# Antibody variants against Early nodulin-like protein 16

The target is the phytocyanin domain of Early nodulin-like protein 16 from Arabidopsis thaliana.

Target sequence: KRWTVGDNKFWNPNINYTIWAQDKHFYLDDWLYFVYERNQYNVIEVNETNYISCNPNNPIANWSRGAGRDLVHLNVTRHYYLISGNGGGCYGGMKLAVLVEK

Starting antibody Fv, numbered sequentially along each chain: VH: EVQLVESGGGLVKPGGSLRLSCAASGFTFSNYTMHWVRQTPEKRLEWVATIMGLGSDKYFPDSVKGRFTISRDNAKNSLYLQMNSLRAEDTAVYYCAREDLGVTDEWTDALDVWGQGTTVTVSS VL: DIVMTQTPLSLSVTPGQPASISCKSSQRLLEGDFFTYLNWYLQKPGQSPQLLIYYASNRASGVPDRFSGSGSGTDFTLKISRVEAEDVGVYYCMQQADYPYTFGGGTKVEIK

This is the structural model for those sequences.
Amino acid sequence: KRWTVGDNKFWNPNINYTIWAQDKHFYLDDWLYFVYERNQYNVIEVNETNYISCNPNNPIANWSRGAGRDLVHLNVTRHYYLISGNGGGCYGGMKLAVLVEK
Amino acid sequence: EVQLVESGGGLVKPGGSLRLSCAASGFTFSNYTMHWVRQTPEKRLEWVATIMGLGSDKYFPDSVKGRFTISRDNAKNSLYLQMNSLRAEDTAVYYCAREDLGVTDEWTDALDVWGQGTTVTVSS
Amino acid sequence: DIVMTQTPLSLSVTPGQPASISCKSSQRLLEGDFFTYLNWYLQKPGQSPQLLIYYASNRASGVPDRFSGSGSGTDFTLKISRVEAEDVGVYYCMQQADYPYTFGGGTKVEIK
């Protein structure tokens, strides 16, 4: 299954992605799809500490491919923490935590 | 029934302006990214504009950037294309089309429904 | 800009015979192991384009199984296993991998 993060609001500030995610179940080999303005924001995967602090340094992965339409493959049963490390986006709410179930 | 109906086409002189409308029905309009695509007299298809569901994100090719603006009114289920500084090469049939970027369960990431088109002729 | 090149420009087919249309992109449409953003449309005479194939190989709802798409990277093919009278029109490929979205030049399919 592919999930468009934020539905018709997409990946933007001032959206509560915890609420978006809370009624969903994410399974192994699901995909997260991020749609956003490519010159303003990005998609990086960070650890829990850096997710909480909005610290973009030393990311686990940079999922941004340059077109502002990025796919994150949920290929491990663990927590994934995604933020925008650009544009002050994480401080504006551009952060998402999901737990992948088997 | 899902339906898109364009209007507002016509004959206009170079340098003129024209506003196209697209009326949508049969689906939740705000869930869909909307596009304008034109078909030239030579039958080539050209993408012209994109507007995302809430109306803030907009994209244009260089050929129309700065001359065309796109907008939507989700309360009226309507899409608009404002065309300014028209040129002979803008002569085409203009289609509106919808795209579901994974917002609904039936997404395709493609232009799955097109209107019937409205003809714009730019001529002296 | 990604240039989409279709061949042939036109195709005349005896009813019931197969048809094959090629679409080549100037850049790879599959980045990494993800989805291929290559779509096929049919414009029947006097009608607007209609979606046939998305993601290079998935048939849109209501499209007969005689239509099939294949390919990856830069080389894509649409095949019609048995052409019928209702299949006449102009076929277009389109990429949605990067802005600007671009179409192939079209392939006209006729019955002979």

All structures and binding outcomes described here are computed predictions, not measurements.

## Light Ala97 to Tyr

The first variant changes light Ala97 to Tyr in CDR-L3, where the alanine only grazes target Ala67. The predicted effect is positive, and this becomes the working design.

The tyrosine lies against target Arg65, with backbone hydrogen bonds to Arg65 and Arg69. Light Glu31 also gains a salt bridge to that Arg65. A broad ring probably offers the long arginine side chain a surface that a methyl group cannot.

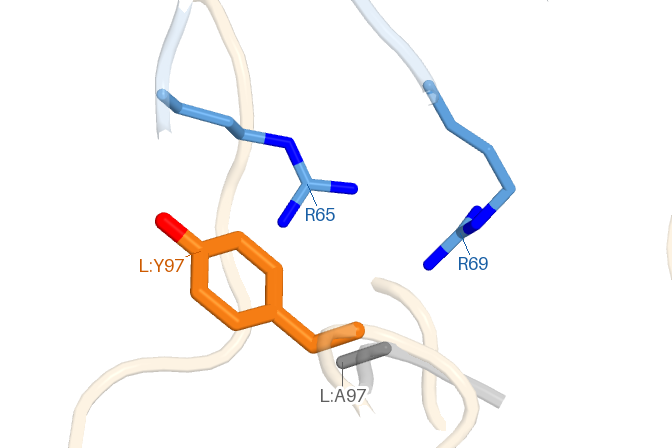
Light Ala97 (gray) to Tyr (orange), with target Arg65 and Arg69 in blue. Dashes in these pictures mark polar contacts in a single prediction; the text goes by what most predictions agree on, which may be fewer bonds.

## Light Tyr97 to Trp

Light Tyr97, resting against target Arg65, is enlarged to Trp. Predicted binding is about the same, so tyrosine stays.

Tryptophan keeps the packing and the backbone hydrogen bonds, although light Glu31 loses its salt bridge. One ring appears to supply enough surface.

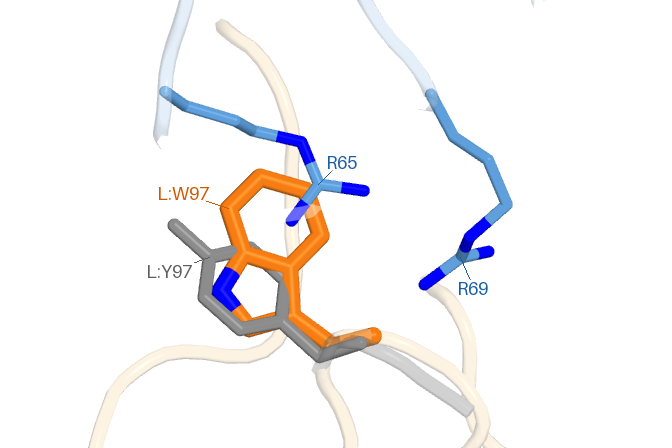
Light Tyr97 to Trp, beside target Arg65 and Arg69.

## Heavy Gly55 to Ile and light Gln96 to Gly

This variant pairs heavy Gly55 to Ile in CDR-H2 with light Gln96 to Gly in CDR-L3. The original glycine has no lasting target contact, while the glutamine makes a backbone hydrogen bond to target Arg69. The result is a predicted gain, and both mutations are carried forward.

Heavy Ile55 reaches target Lys9, Asn12 and Ile15, whereas light Gly96 hardly meets target Arg69. The added packing is a plausible cause, but neither mutation is tested alone, so the credit cannot be assigned.

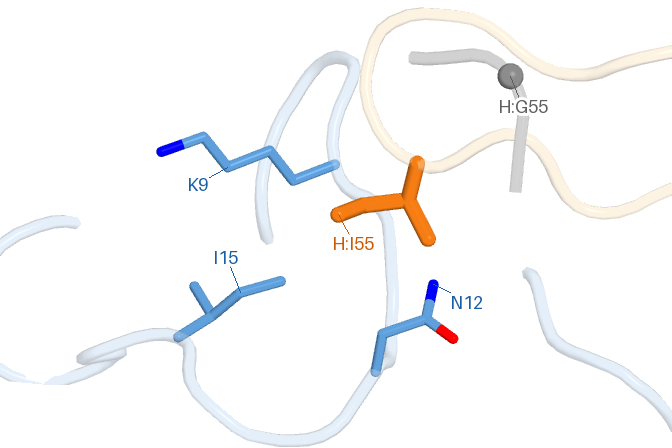
Heavy Gly55 to Ile near target Lys9, Asn12 and Ile15, with the old binder laid onto the new pose.

## Heavy Ile55 to Val

Heavy Ile55 to Val shortens the side chain touching target Lys9, Asn12 and Ile15. The predicted effect is neutral, and isoleucine remains.

Valine still meets target Lys9 and Asn12 but no longer reaches Ile15, suggesting that this last contact adds little.

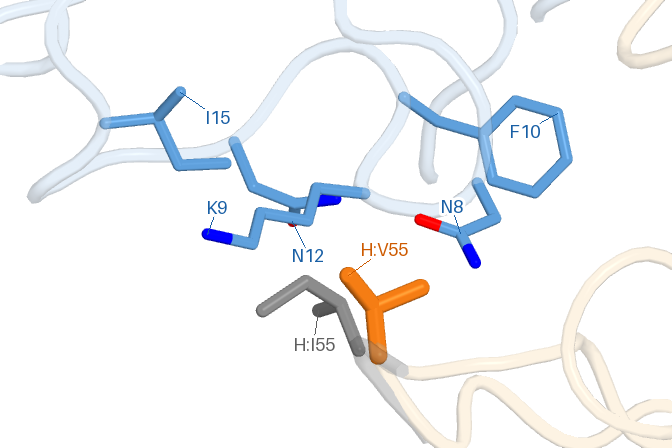
Heavy Ile55 to Val, with target Asn8, Lys9, Phe10, Asn12 and Ile15.

## Heavy Ile55 to Val and heavy Val103 to Ile

Here heavy Ile55 to Val is combined with heavy Val103 to Ile, at a CDR-H3 position that contacts target Asp7, Asn8 and Phe10. Neither a gain nor a loss is predicted, and neither mutation is kept.

Heavy Val55 again gives up target Ile15, while heavy Ile103 retains the existing contacts and adds target Thr4. Either branched hydrophobic residue seems adequate at both positions.

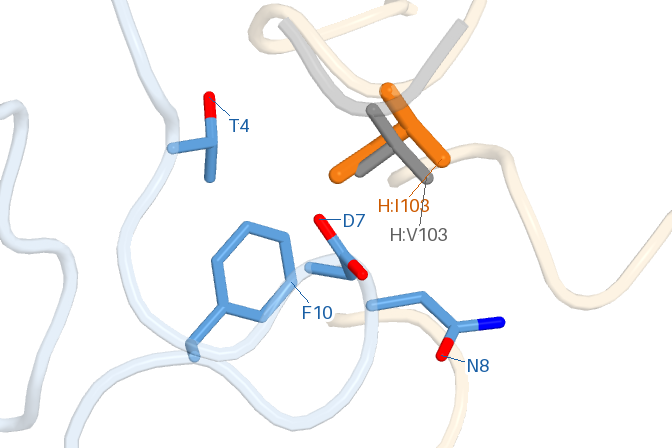
Heavy Val103 to Ile, among target Thr4, Asp7, Asn8 and Phe10.

## Heavy Trp107 to Pro

In CDR-H3, heavy Trp107 lies against Arg2 on a target strand. Changing it to Pro brings a predicted loss, so the working design keeps tryptophan.

Proline makes scant contact with target Arg2, and heavy Ser30 and Leu54 lose their backbone hydrogen bonds to target Asn8. Removing the ring probably costs useful packing, and proline's restricted backbone may also reshape the loop.

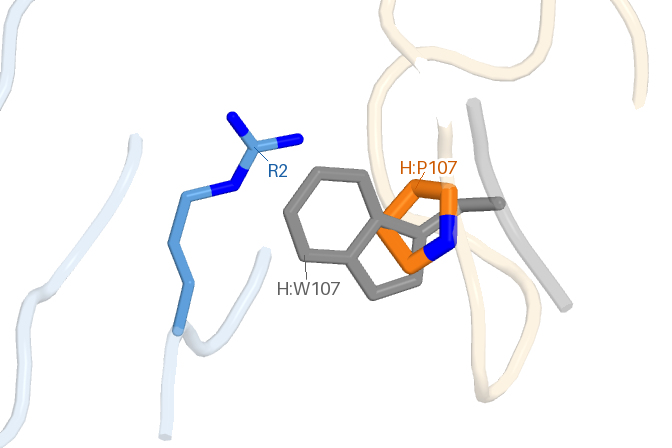
Heavy Trp107 to Pro, next to target Arg2.

## Light Glu31 to Leu

Light Glu31 to Leu removes a charge from CDR-L1. The glutamate touches target Arg65 and Leu71 and forms a salt bridge with the arginine, but it also sits near the target's negative Asp70. The prediction hardly moves, and glutamate is retained.

Leucine preserves both packing contacts. Losing an attraction and relieving a repulsion may roughly cancel.

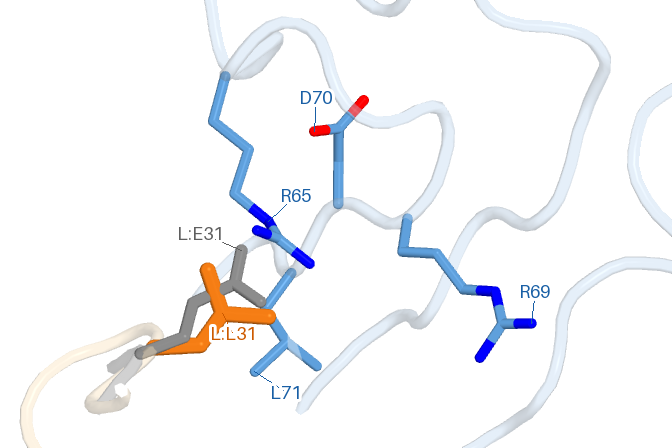
Light Glu31 to Leu, with target Arg65, Arg69, Asp70 and Leu71.

## Light Tyr97 to Phe

Light Tyr97 to Phe deletes the hydroxyl that, in the working design, hydrogen bonds to target Arg65. Predicted binding holds level, leaving tyrosine in place.

Phenylalanine maintains the packing and the backbone hydrogen bond to that arginine. Together with the tryptophan variant, this points to the aromatic ring as the useful feature.

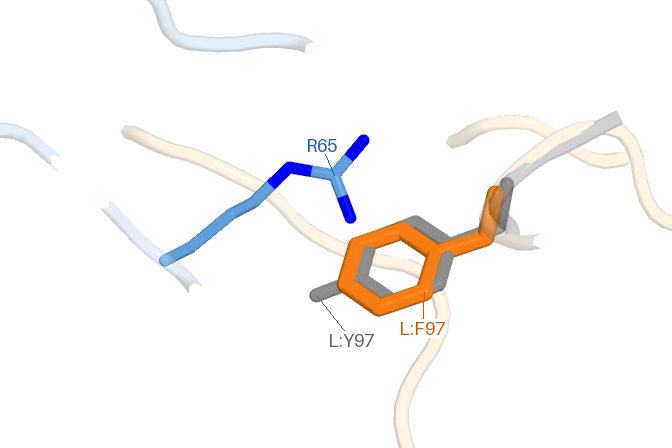
Light Tyr97 to Phe, alongside target Arg65.

## Heavy Leu54 to Arg

Heavy Leu54 in CDR-H2 rests on target Asn8 and Lys9, and its backbone hydrogen bonds to that of Asn8. Mutating it to Arg has no appreciable predicted effect, and leucine stays.

Arginine reproduces these contacts. Its hydrocarbon stem can probably stand in for leucine, and a bond between backbones needs no particular side chain.

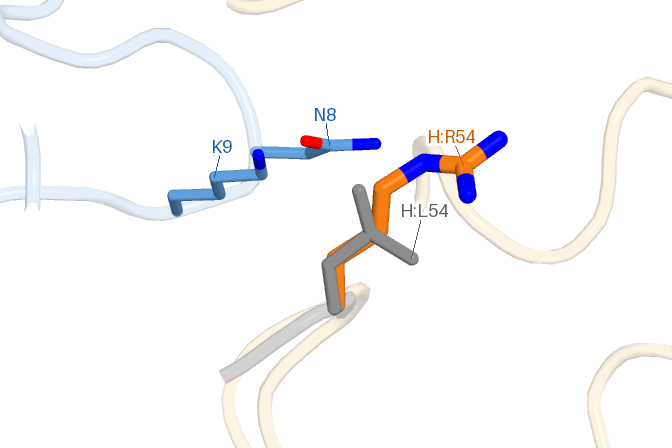
Heavy Leu54 to Arg, beside target Asn8 and Lys9.

## Heavy Glu99 to Trp

Heavy Glu99 to Trp replaces a CDR-H3 residue that forms a salt bridge with target Arg69. The predicted effect is negative, and the mutation is dropped.

Tryptophan finds no stable partner on the target, and heavy Ser30 and Leu54 lose their hydrogen bonds to target Asn8. The missing charge pair may be responsible, or the bulky ring may disturb neighboring loops.

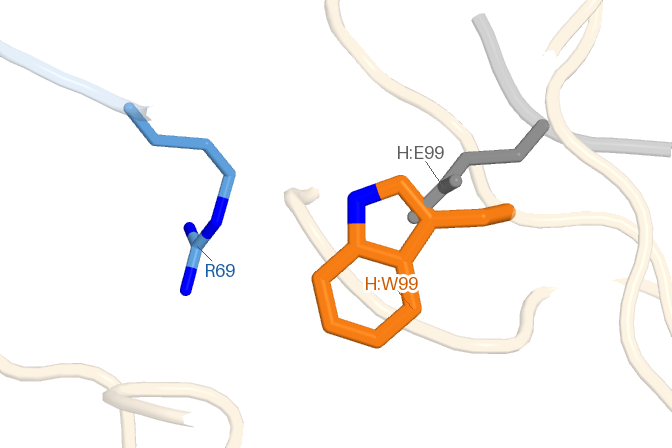
Heavy Glu99 to Trp, shown with target Arg69.

## Heavy Gly102 to Tyr

Heavy Gly102 in CDR-H3 makes a backbone hydrogen bond to Thr4 on a target strand. Replacing it with Tyr produces a large predicted loss, and glycine is kept.

This variant cannot be placed reliably on the target, so its contacts are unknown. Possibly the close backbone approach leaves no room for a ring, or the loop needs a conformation that favors glycine.

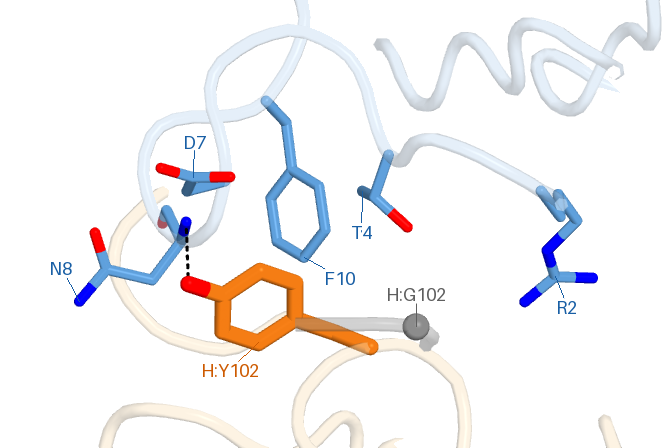
Heavy Gly102 to Tyr, with target Arg2, Thr4, Asp7, Asn8 and Phe10.

## Light Tyr37 to Ile

Light Tyr37 to Ile alters a CDR-L1 residue that only brushes target Arg2, Tyr33 and Leu71. With predicted binding essentially unchanged, the working design stands.

Isoleucine is similarly peripheral, just skimming target Arg69. Contacts elsewhere come and go, but neither side chain appears to contribute much directly.

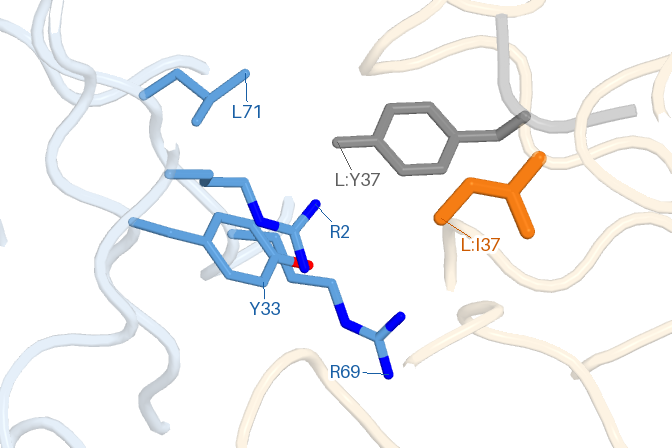
Light Tyr37 to Ile, near target Arg2, Tyr33, Arg69 and Leu71.

## Heavy Asp57 to Ile

Heavy Asp57 to Ile changes a CDR-H2 residue in marginal contact with target Asn12 and Glu37. A large predicted gain follows, and this variant becomes the working design.

Isoleucine settles against target Tyr36 and Glu37. Nearby, heavy Tyr59 now lies against target Arg38 and hydrogen bonds to its backbone. The likely benefit is twofold: new packing, and removal of a negative charge near a target glutamate. Heavy Ser30 and Leu54 lose their hydrogen bonds to target Asn8 here too, so those bonds alone are unlikely to explain the earlier losses.

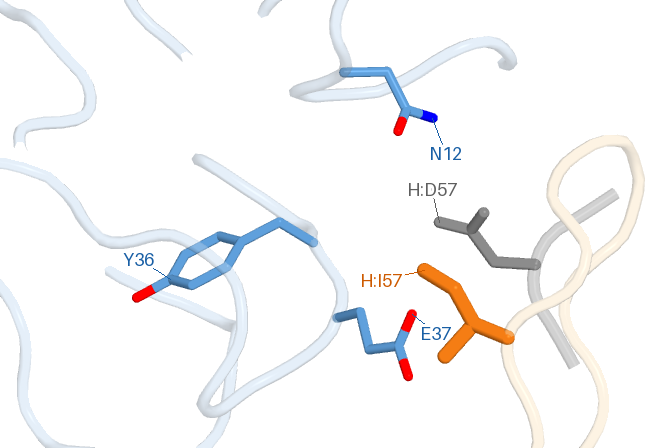
Heavy Asp57 to Ile, with target Asn12, Tyr36 and Glu37.

## Heavy Ile55 to Val and light Gly32 to Ala

Heavy Ile55 to Val is paired with light Gly32 to Ala in CDR-L1. The isoleucine now contacts target Lys9 and Asn12, while the glycine scarcely reaches target Trp31. The pair is predicted to be neutral and is not adopted.

Valine keeps both contacts, and alanine sets its methyl group against target Trp31. That added surface may be too small to matter, though its effect is not isolated.

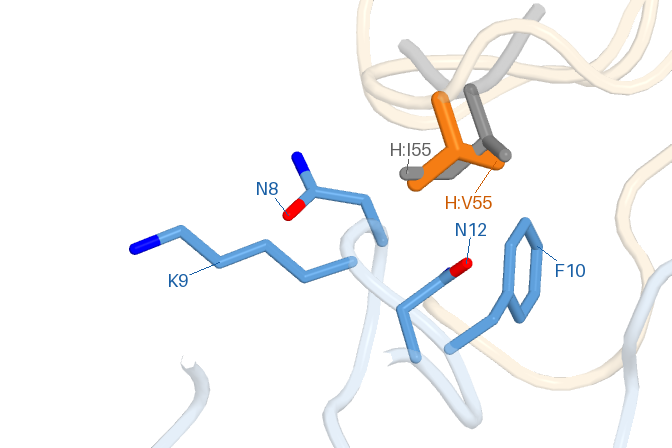
Heavy Ile55 to Val, beside target Asn8, Lys9, Phe10 and Asn12.

## The final design

The best design overall carries heavy Gly55 to Ile, heavy Asp57 to Ile, light Gln96 to Gly and light Ala97 to Tyr. Its predicted gain over the start is large.

Final sequence: VH: EVQLVESGGGLVKPGGSLRLSCAASGFTFSNYTMHWVRQTPEKRLEWVATIMGLISIKYFPDSVKGRFTISRDNAKNSLYLQMNSLRAEDTAVYYCAREDLGVTDEWTDALDVWGQGTTVTVSS VL: DIVMTQTPLSLSVTPGQPASISCKSSQRLLEGDFFTYLNWYLQKPGQSPQLLIYYASNRASGVPDRFSGSGSGTDFTLKISRVEAEDVGVYYCMQGYDYPYTFGGGTKVEIK

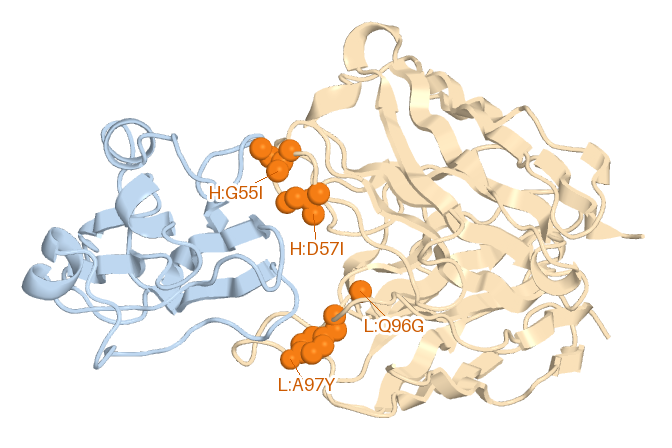
The final complex, with the target pale blue, the binder pale orange and side chains that differ from the start as orange spheres.

## What this target wants from a binder

The predictions favor aromatic and acidic partners for the target's arginines. Light position 97 meets target Arg65 about equally well with Tyr, Phe or Trp. Heavy Trp107 and Asp109 engage target Arg2, light Asp98 pairs with target Arg38, and light Tyr101 contacts target Arg69.

In CDR-H2, they strongly favor Ile over Asp at heavy position 57, beside target Tyr36 and Glu37, while heavy position 55 accepts Ile or Val. In CDR-H3, heavy Leu101 and Val103 provide hydrophobic cover for target Phe10, and heavy Gly102 between them holds a backbone hydrogen bond to target Thr4.

The changes to avoid, on these predictions, are Tyr at heavy 102 above all, then Pro at heavy 107 and Trp in place of heavy Glu99. Enlarging a side chain that already makes good contact brings little predicted benefit at the positions tried.